User: What is the target of this 87-residue minibinder?
Target sequence: MIEFDLPQTFDEEFMALIPKQRYIINTMLADGRVKAYSLSMDRSKLWAIMTGTSEFEVMENIAQLPLSEYMSPNISELMFHNTSDAVMQFSLN
Starting binder: SFNLSKFVRRFLEVTKEILEEEGYDLELSDELLEKMEKVFKKPYEEAKEEFVEGILKEIGAEGNEELREMIKMWFEDAYIFMEPVLN

Predicted complex (target, then binder):
């Protein structure tokens, strides 16, 4: 789990980079490096569930995000992650 | 304060970069920049429609529905952060 602190104000460069951020995030969703991402209603926080073989690999993938210099990541390693979609999509025996 | 002309130029530059990765060339003329500055002053639904269709027309991809949805998403995501400064 990564919690990103977003800046209090958004300049022109930040807002212009949003499409590229989305494009790169969609690539990571497709290849499984990202499992979920969410924006708070007040736009102060962004959360992601990311996969990786090490914290270093996760940090390298965070650095690929065009907005990484505007965001402060706080990384929490998860013992497990469960979602309602995963439960509903699988017929548990 | 927010500078619309600066935002529009950068947003189009970033859009061009992504479109090049998708195999399309967007030419950034002064005419396109001026047009898009007017587009971003319009109400959300009009601005979105005109941006998406305007970009597709410039690159000759009006029939590409997958690309249309991608461009729409780029506008929608940026608007979440722009709305407070546009109103």
């Amino acid at each position: 789990m990564i919690e990103f602190d977003l800046p209090q104000t958004f300049d022109e460069e930040f807002m212009a980079l949003i499409p590229k951020q989305r494009y790169i995030i969609n690539t990571m969703l497709a290849d499984g490096r990202v499992k979920a991402y969410s924006l708070s209603m007040d736009r102060s926080k962004l959360w992601a569930i990311m996969t990786g073989t090490s914290e270093f690999e996760v940090m390298e993938n965070i650095a690929q995000l065009p907005l990484s210099e505007y965001m402060s990541p706080n990384i929490s390693e998860l013992m497990f992650h469960n979602t309602s979609d995963a439960v509903m999509q699988f017929s548990l025996n | 304060s927010f500078n619309l002309s600066k935002f529009v130029r950068r947003f189009l530059e970033v859009t061009k970069e992504i479109l090049e990765e998708e195999g399309y060339d967007l030419e950034l003329s002064d005419e396109l920049l001026e047009k898009m500055e007017k587009v971003f002053k319009k109400p959300y639904e009009e601005a979105k429609e005109e941006f998406v269709e305007g970009i597709l027309k410039e690159i000759g991809a009006e029939g590409n529905e997958e690309l249309r949805e991608m461009i729409k998403m780029w506008f929608e995501d940026a608007y979440i952060f722009m709305e407070p400064v546009l109103n």

Advisor: It is a muconolactone isomerase domain-containing protein from Phaeodactylibacter. The site is a helical stretch from Glu12 to Tyr23, plus Leu6, Phe10 and Arg43 in loops and Leu39 on a strand. The binder meets it with its N-terminal loop and helices 1 and 4. All structures and binding effects here are computed estimates, not measurements.

User: With the starting binder as the reference, does Phe7→Pro/Ile18→Val bring stronger predicted binding?

Advisor: No, predicted binding weakens greatly, and the mutant has no reliable placement. In the reference, binder Phe7 lies against target Glu12, Met15 and Ala16, and binder Ile18 against Pro19, Lys20 and Tyr23. Proline may disrupt helix 1 and valine has less reach, but their effects cannot be separated.

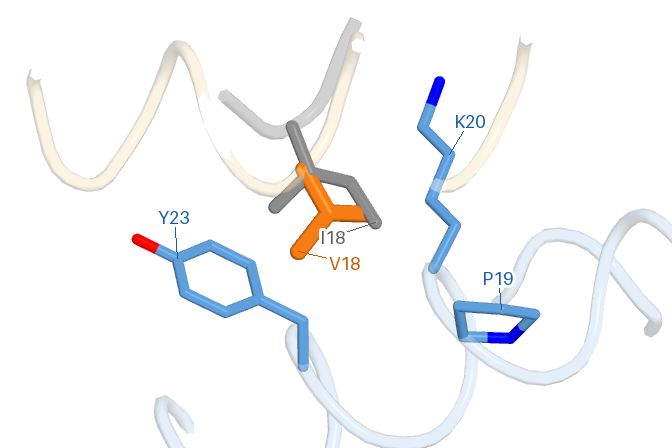
Ile18→Val beside target Pro19, Lys20 and Tyr23, with the old side chain gray, the new one orange and target residues blue. These views use one predicted model apiece and draw its polar contacts as dashes; the text goes by what most predictions agree on, which may be fewer bonds.

User: Does Val85→Phe gain or lose predicted affinity?

Advisor: Neither, by the prediction. Valine in helix 4 only grazes target Met15, while phenylalanine rests against it, apparently to little benefit.

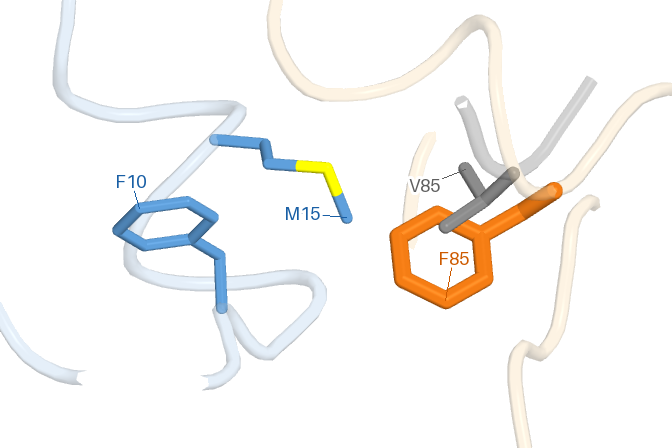
Val85→Phe near target Phe10 and Met15.

User: Is modelled binding enhanced by Arg10→Ser/Met73→Leu?

Advisor: No, modelled binding is diminished. Serine in helix 1 cannot keep arginine's salt bridge to target Glu13, and leucine in helix 4 loses methionine's contact with target Arg22. Either loss could contribute.

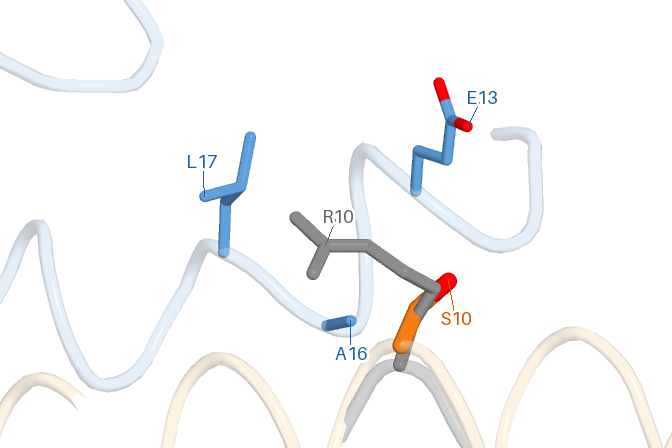
Arg10→Ser near target Glu13, Ala16 and Leu17.

User: Should Lys6→Gln/Phe81→Ile bind more strongly than the reference?

Advisor: No, predicted binding weakens. Glutamine keeps lysine's contact with target Glu12. Binder Phe81 fills a largely hydrophobic pocket of target Leu6, Phe10, Phe14, Met15, Ile18, Leu39 and Arg43, and the smaller isoleucine misses Leu6, Phe14 and Leu39. Poorer filling is the likelier cause, though it is not isolated.

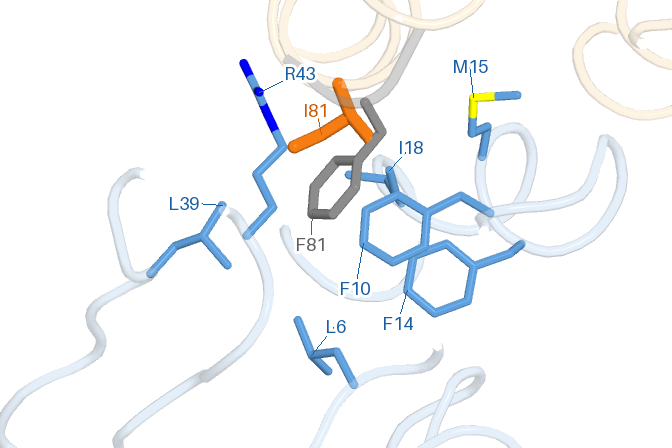
Phe81→Ile among target Leu6, Phe10, Phe14, Met15, Ile18, Leu39 and Arg43.

User: Is Glu21→Tyr/Val85→Trp expected to gain or lose affinity?

Advisor: Expected affinity stays about level. The new rings settle against target Tyr23 and Met15, respectively, which the old side chains merely brush. Binder Met82 and Pro84 meanwhile lose contact with target Met15 and Arg43, possibly offsetting any gain.

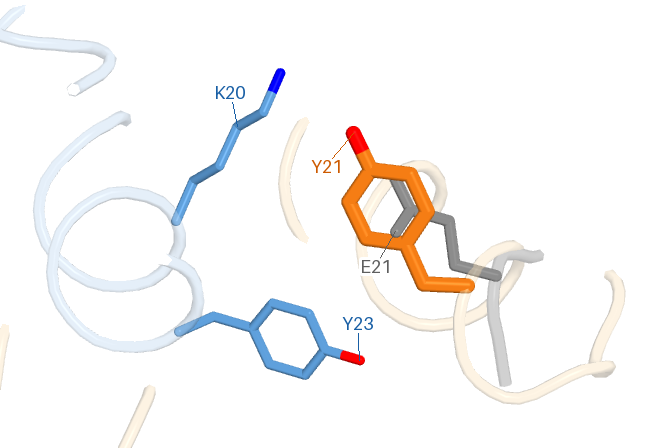
Glu21→Tyr near target Lys20 and Tyr23.

User: Does Lys6→Trp enhance predicted binding?

Advisor: No, the prediction is essentially unaltered. Lysine in helix 1 touches target Glu12, whereas tryptophan finds no lasting partner, so that contact seems dispensable.

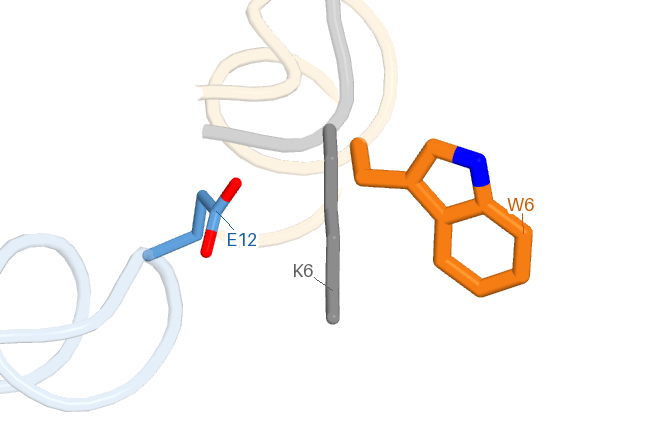
Lys6→Trp beside target Glu12.

User: Does Ala78→Lys/Phe81→Leu bring stronger modelled binding?

Advisor: No, modelled binding is far weaker, with no dependable binding position. Binder Ala78 sits just beside target Met15 and Ile18, where a long, charged lysine may fit badly. Leucine also removes the ring from the pocket, so both replacements are suspect.

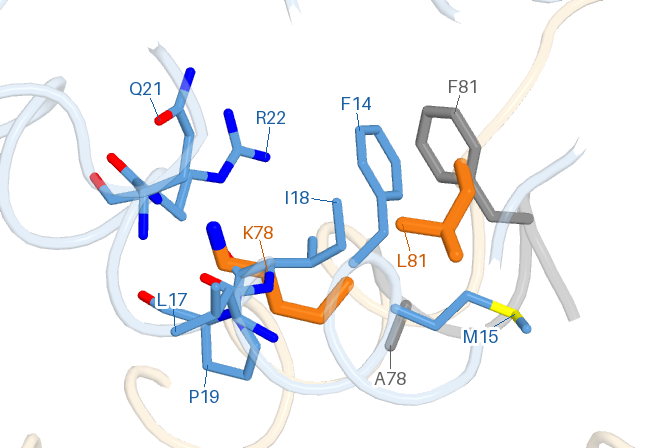
Ala78→Lys/Phe81→Leu laid onto the reference's pose, near target Phe14, Met15, Ile18, Pro19 and Arg22.

User: Does Ser1→Lys lose or gain computed affinity?

Advisor: The computation shows neither gain nor loss. Both residues only skim target Glu12, and a positive charge at the chain's end probably stays in solvent.

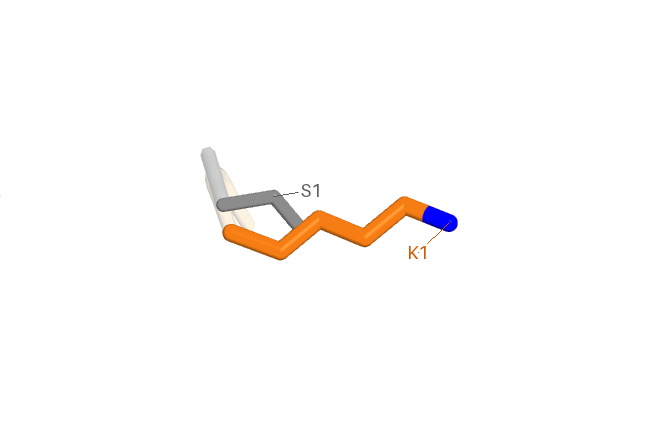
Ser1→Lys, with no target residue near enough to draw.

User: Is predicted binding enhanced by Asn3→Lys?

Advisor: No, predicted binding is much the same. This loop position hydrogen-bonds to target Glu12 through the backbone, and lysine preserves that bond, which may explain the tolerance.

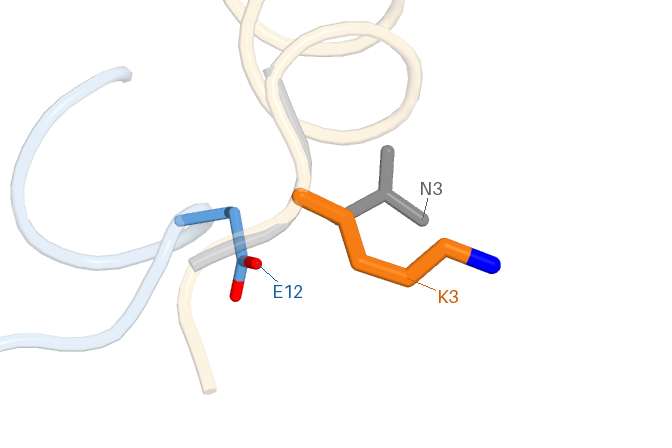
Asn3→Lys beside target Glu12.

User: Is stronger binding expected from Phe2→Asp?

Advisor: No, expected binding weakens. The loop phenylalanine covers target Glu12 and Met15, while aspartate holds neither. Binder Asn3 also loses its backbone hydrogen bond to Glu12, suggesting that the ring helps seat the loop.

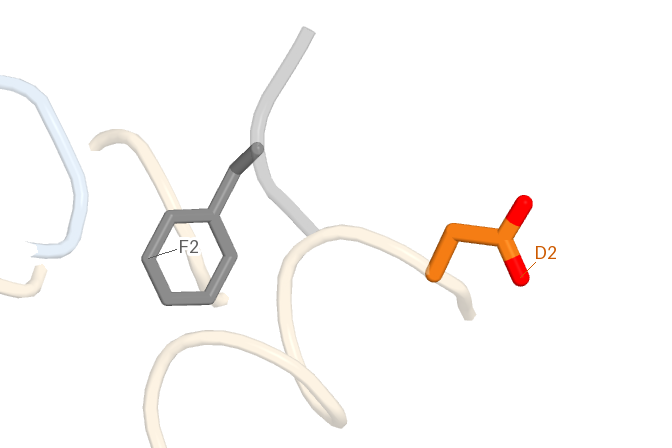
Phe2→Asp, with the old binder laid onto the new pose and no target residue near enough to draw.

User: Does Phe2→Ala gain or lose predicted affinity?

Advisor: It loses predicted affinity. The ring's contacts and the neighboring hydrogen bond disappear again. Since alanine is neutral, the missing ring explains both mutants better than charge repulsion does.

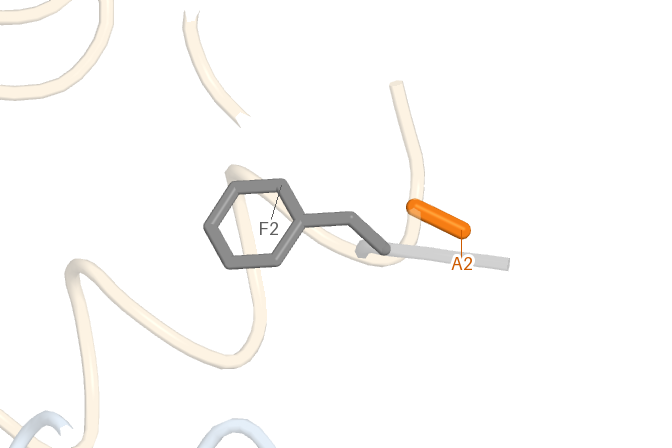
Phe2→Ala, with the old binder laid onto the new pose and no target residue near enough to draw.

User: Is modelled binding enhanced by Lys6→Glu?

Advisor: No, modelled binding is essentially unchanged. Glutamate still touches target Glu12, now placing negative charges together. Water may screen the repulsion at this edge of the site.

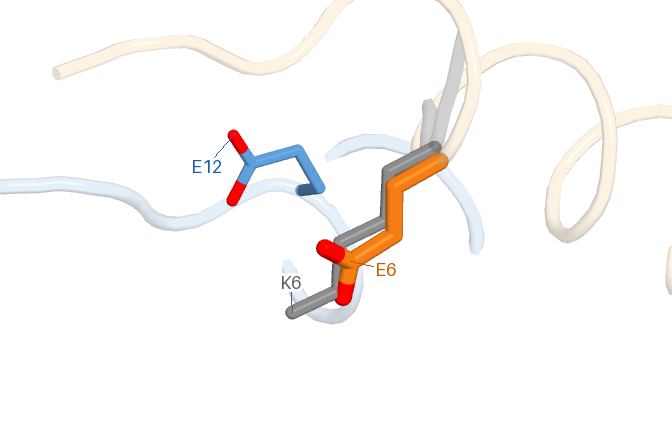
Lys6→Glu beside target Glu12.

User: Does Lys6→Ser/Met82→Ala bring stronger predicted binding?

Advisor: No, predicted binding roughly matches the reference. The shortened side chains pull back from target Glu12 and Met15, respectively, so neither long side chain appears essential.

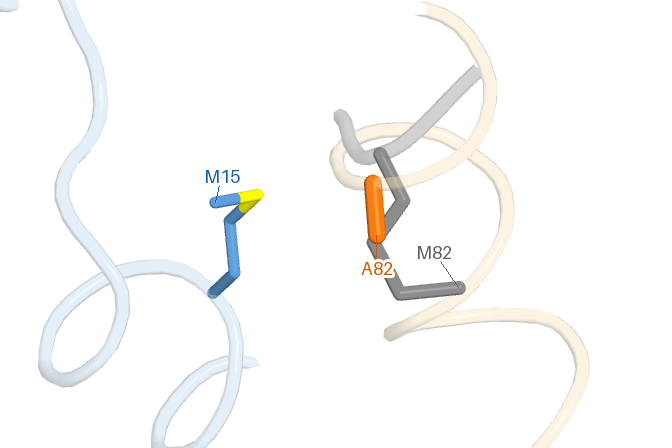
Met82→Ala beside target Met15.

User: Does Ile18→Leu/Ile80→Glu lose or gain predicted affinity?

Advisor: It gains predicted affinity and becomes the reference. Leucine keeps isoleucine's contacts with target Pro19, Lys20 and Tyr23. Glutamate in helix 4 gives up packing against target Arg43 but retains the backbone hydrogen bond to it, and adds a salt bridge to target Arg22. That charge pairing is a plausible cause, although leucine may contribute.

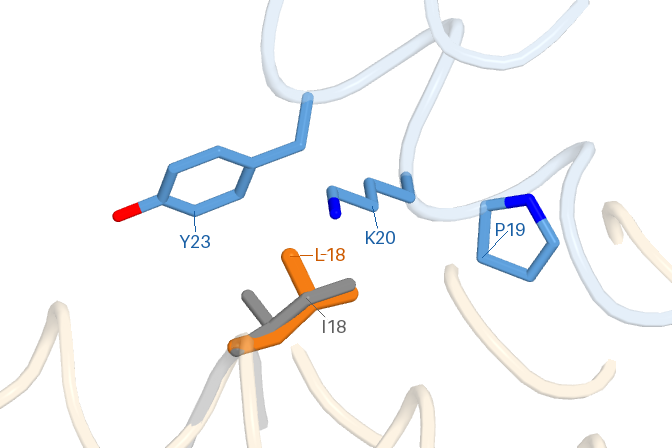
Ile18→Leu beside target Pro19, Lys20 and Tyr23.

User: Is computed binding enhanced by adding Met82→Val?

Advisor: Yes, computed binding is enhanced, and this mutant is now the reference. Valine touches target Met15 just as methionine does, while binder Phe81 and Val85 lose contact with target Leu39 and Met15, respectively. The contacts do not explain the gain.

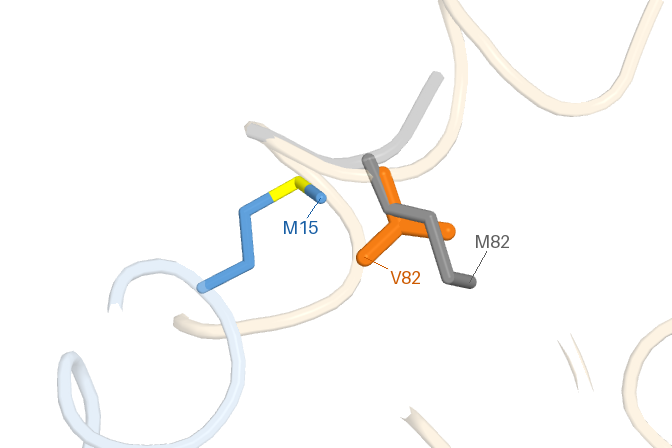
Met82→Val beside target Met15.

User: Should Phe7→Thr/Val14→Leu bind more strongly than that reference?

Advisor: No, predicted binding falls sharply, leaving no trustworthy pose. Threonine removes the ring covering target Glu12, Met15 and Ala16, and leucine may crowd the spot where valine meets target Leu17. Both mutants lacking binder Phe7 fare very poorly, but each carries another replacement.

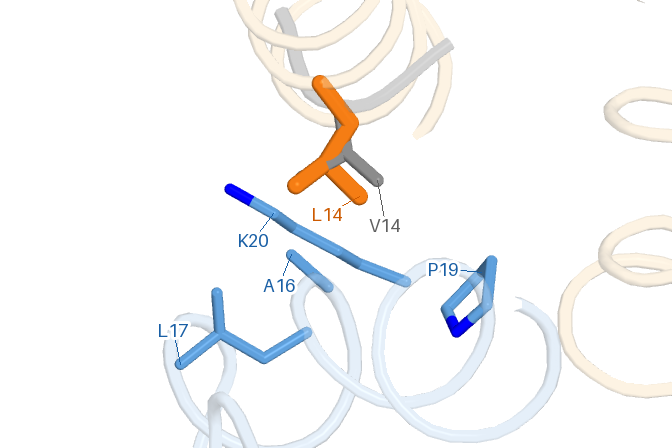
Val14→Leu near target Ala16, Leu17, Pro19 and Lys20.

User: Does Glu49→Arg/Phe81→Trp gain or lose predicted affinity?

Advisor: It gains predicted affinity and becomes the reference. Binder position 49, in helix 3, makes no lasting target contact either way. Phe81 in the previous reference touches target Phe10, Met15, Ile18 and Arg43, and the larger tryptophan also reaches Phe14 and Leu39. Fuller occupation of the pocket probably helps, though an indirect effect of arginine remains possible.

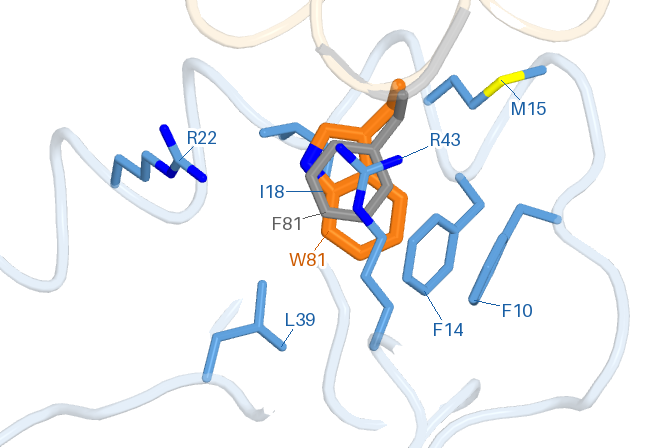
Phe81→Trp among target Phe10, Phe14, Met15, Ile18, Arg22, Leu39 and Arg43.

User: Which design is best overall?

Advisor: The one carrying Ile18→Leu/Glu49→Arg/Ile80→Glu/Met82→Val/Phe81→Trp. It is predicted to bind far better than the starting binder, with a confidently modelled interface.
Final binder: SFNLSKFVRRFLEVTKELLEEEGYDLELSDELLEKMEKVFKKPYEEAKREFVEGILKEIGAEGNEELREMIKMWFEDAYEWVEPVLN

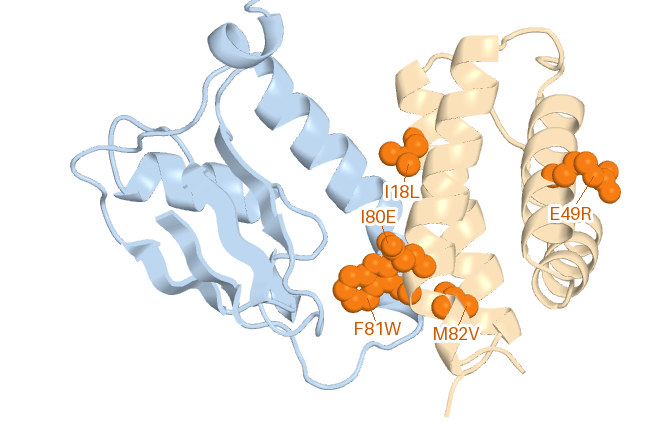
The final complex, with the target pale blue, the binder pale orange and side chains differing from the start as orange spheres.

User: What does this target want from a binder?

Advisor: The predictions favor a large aromatic at binder position 81 for the hydrophobic pocket, and phenylalanines at 2 and probably 7 over target Glu12 and Met15. Nonpolar binder residues complete the core: Val82 on target Met15, Val14 on Leu17, and Leu18 and Trp74 on Pro19 and Tyr23. Around it, the favored design pairs opposite charges: binder Arg10 with target Glu13, binder Glu17 with target Lys20, and binder Asp77 and Glu80 with target Arg22.

Binder positions 1, 3, 6 and 85 tolerate the replacements tried, without predicted benefit. The predictions argue against losing the ring at 2 and, from paired replacements only, against losing the rings at 7 or 81, shortening Arg10 or putting lysine at 78.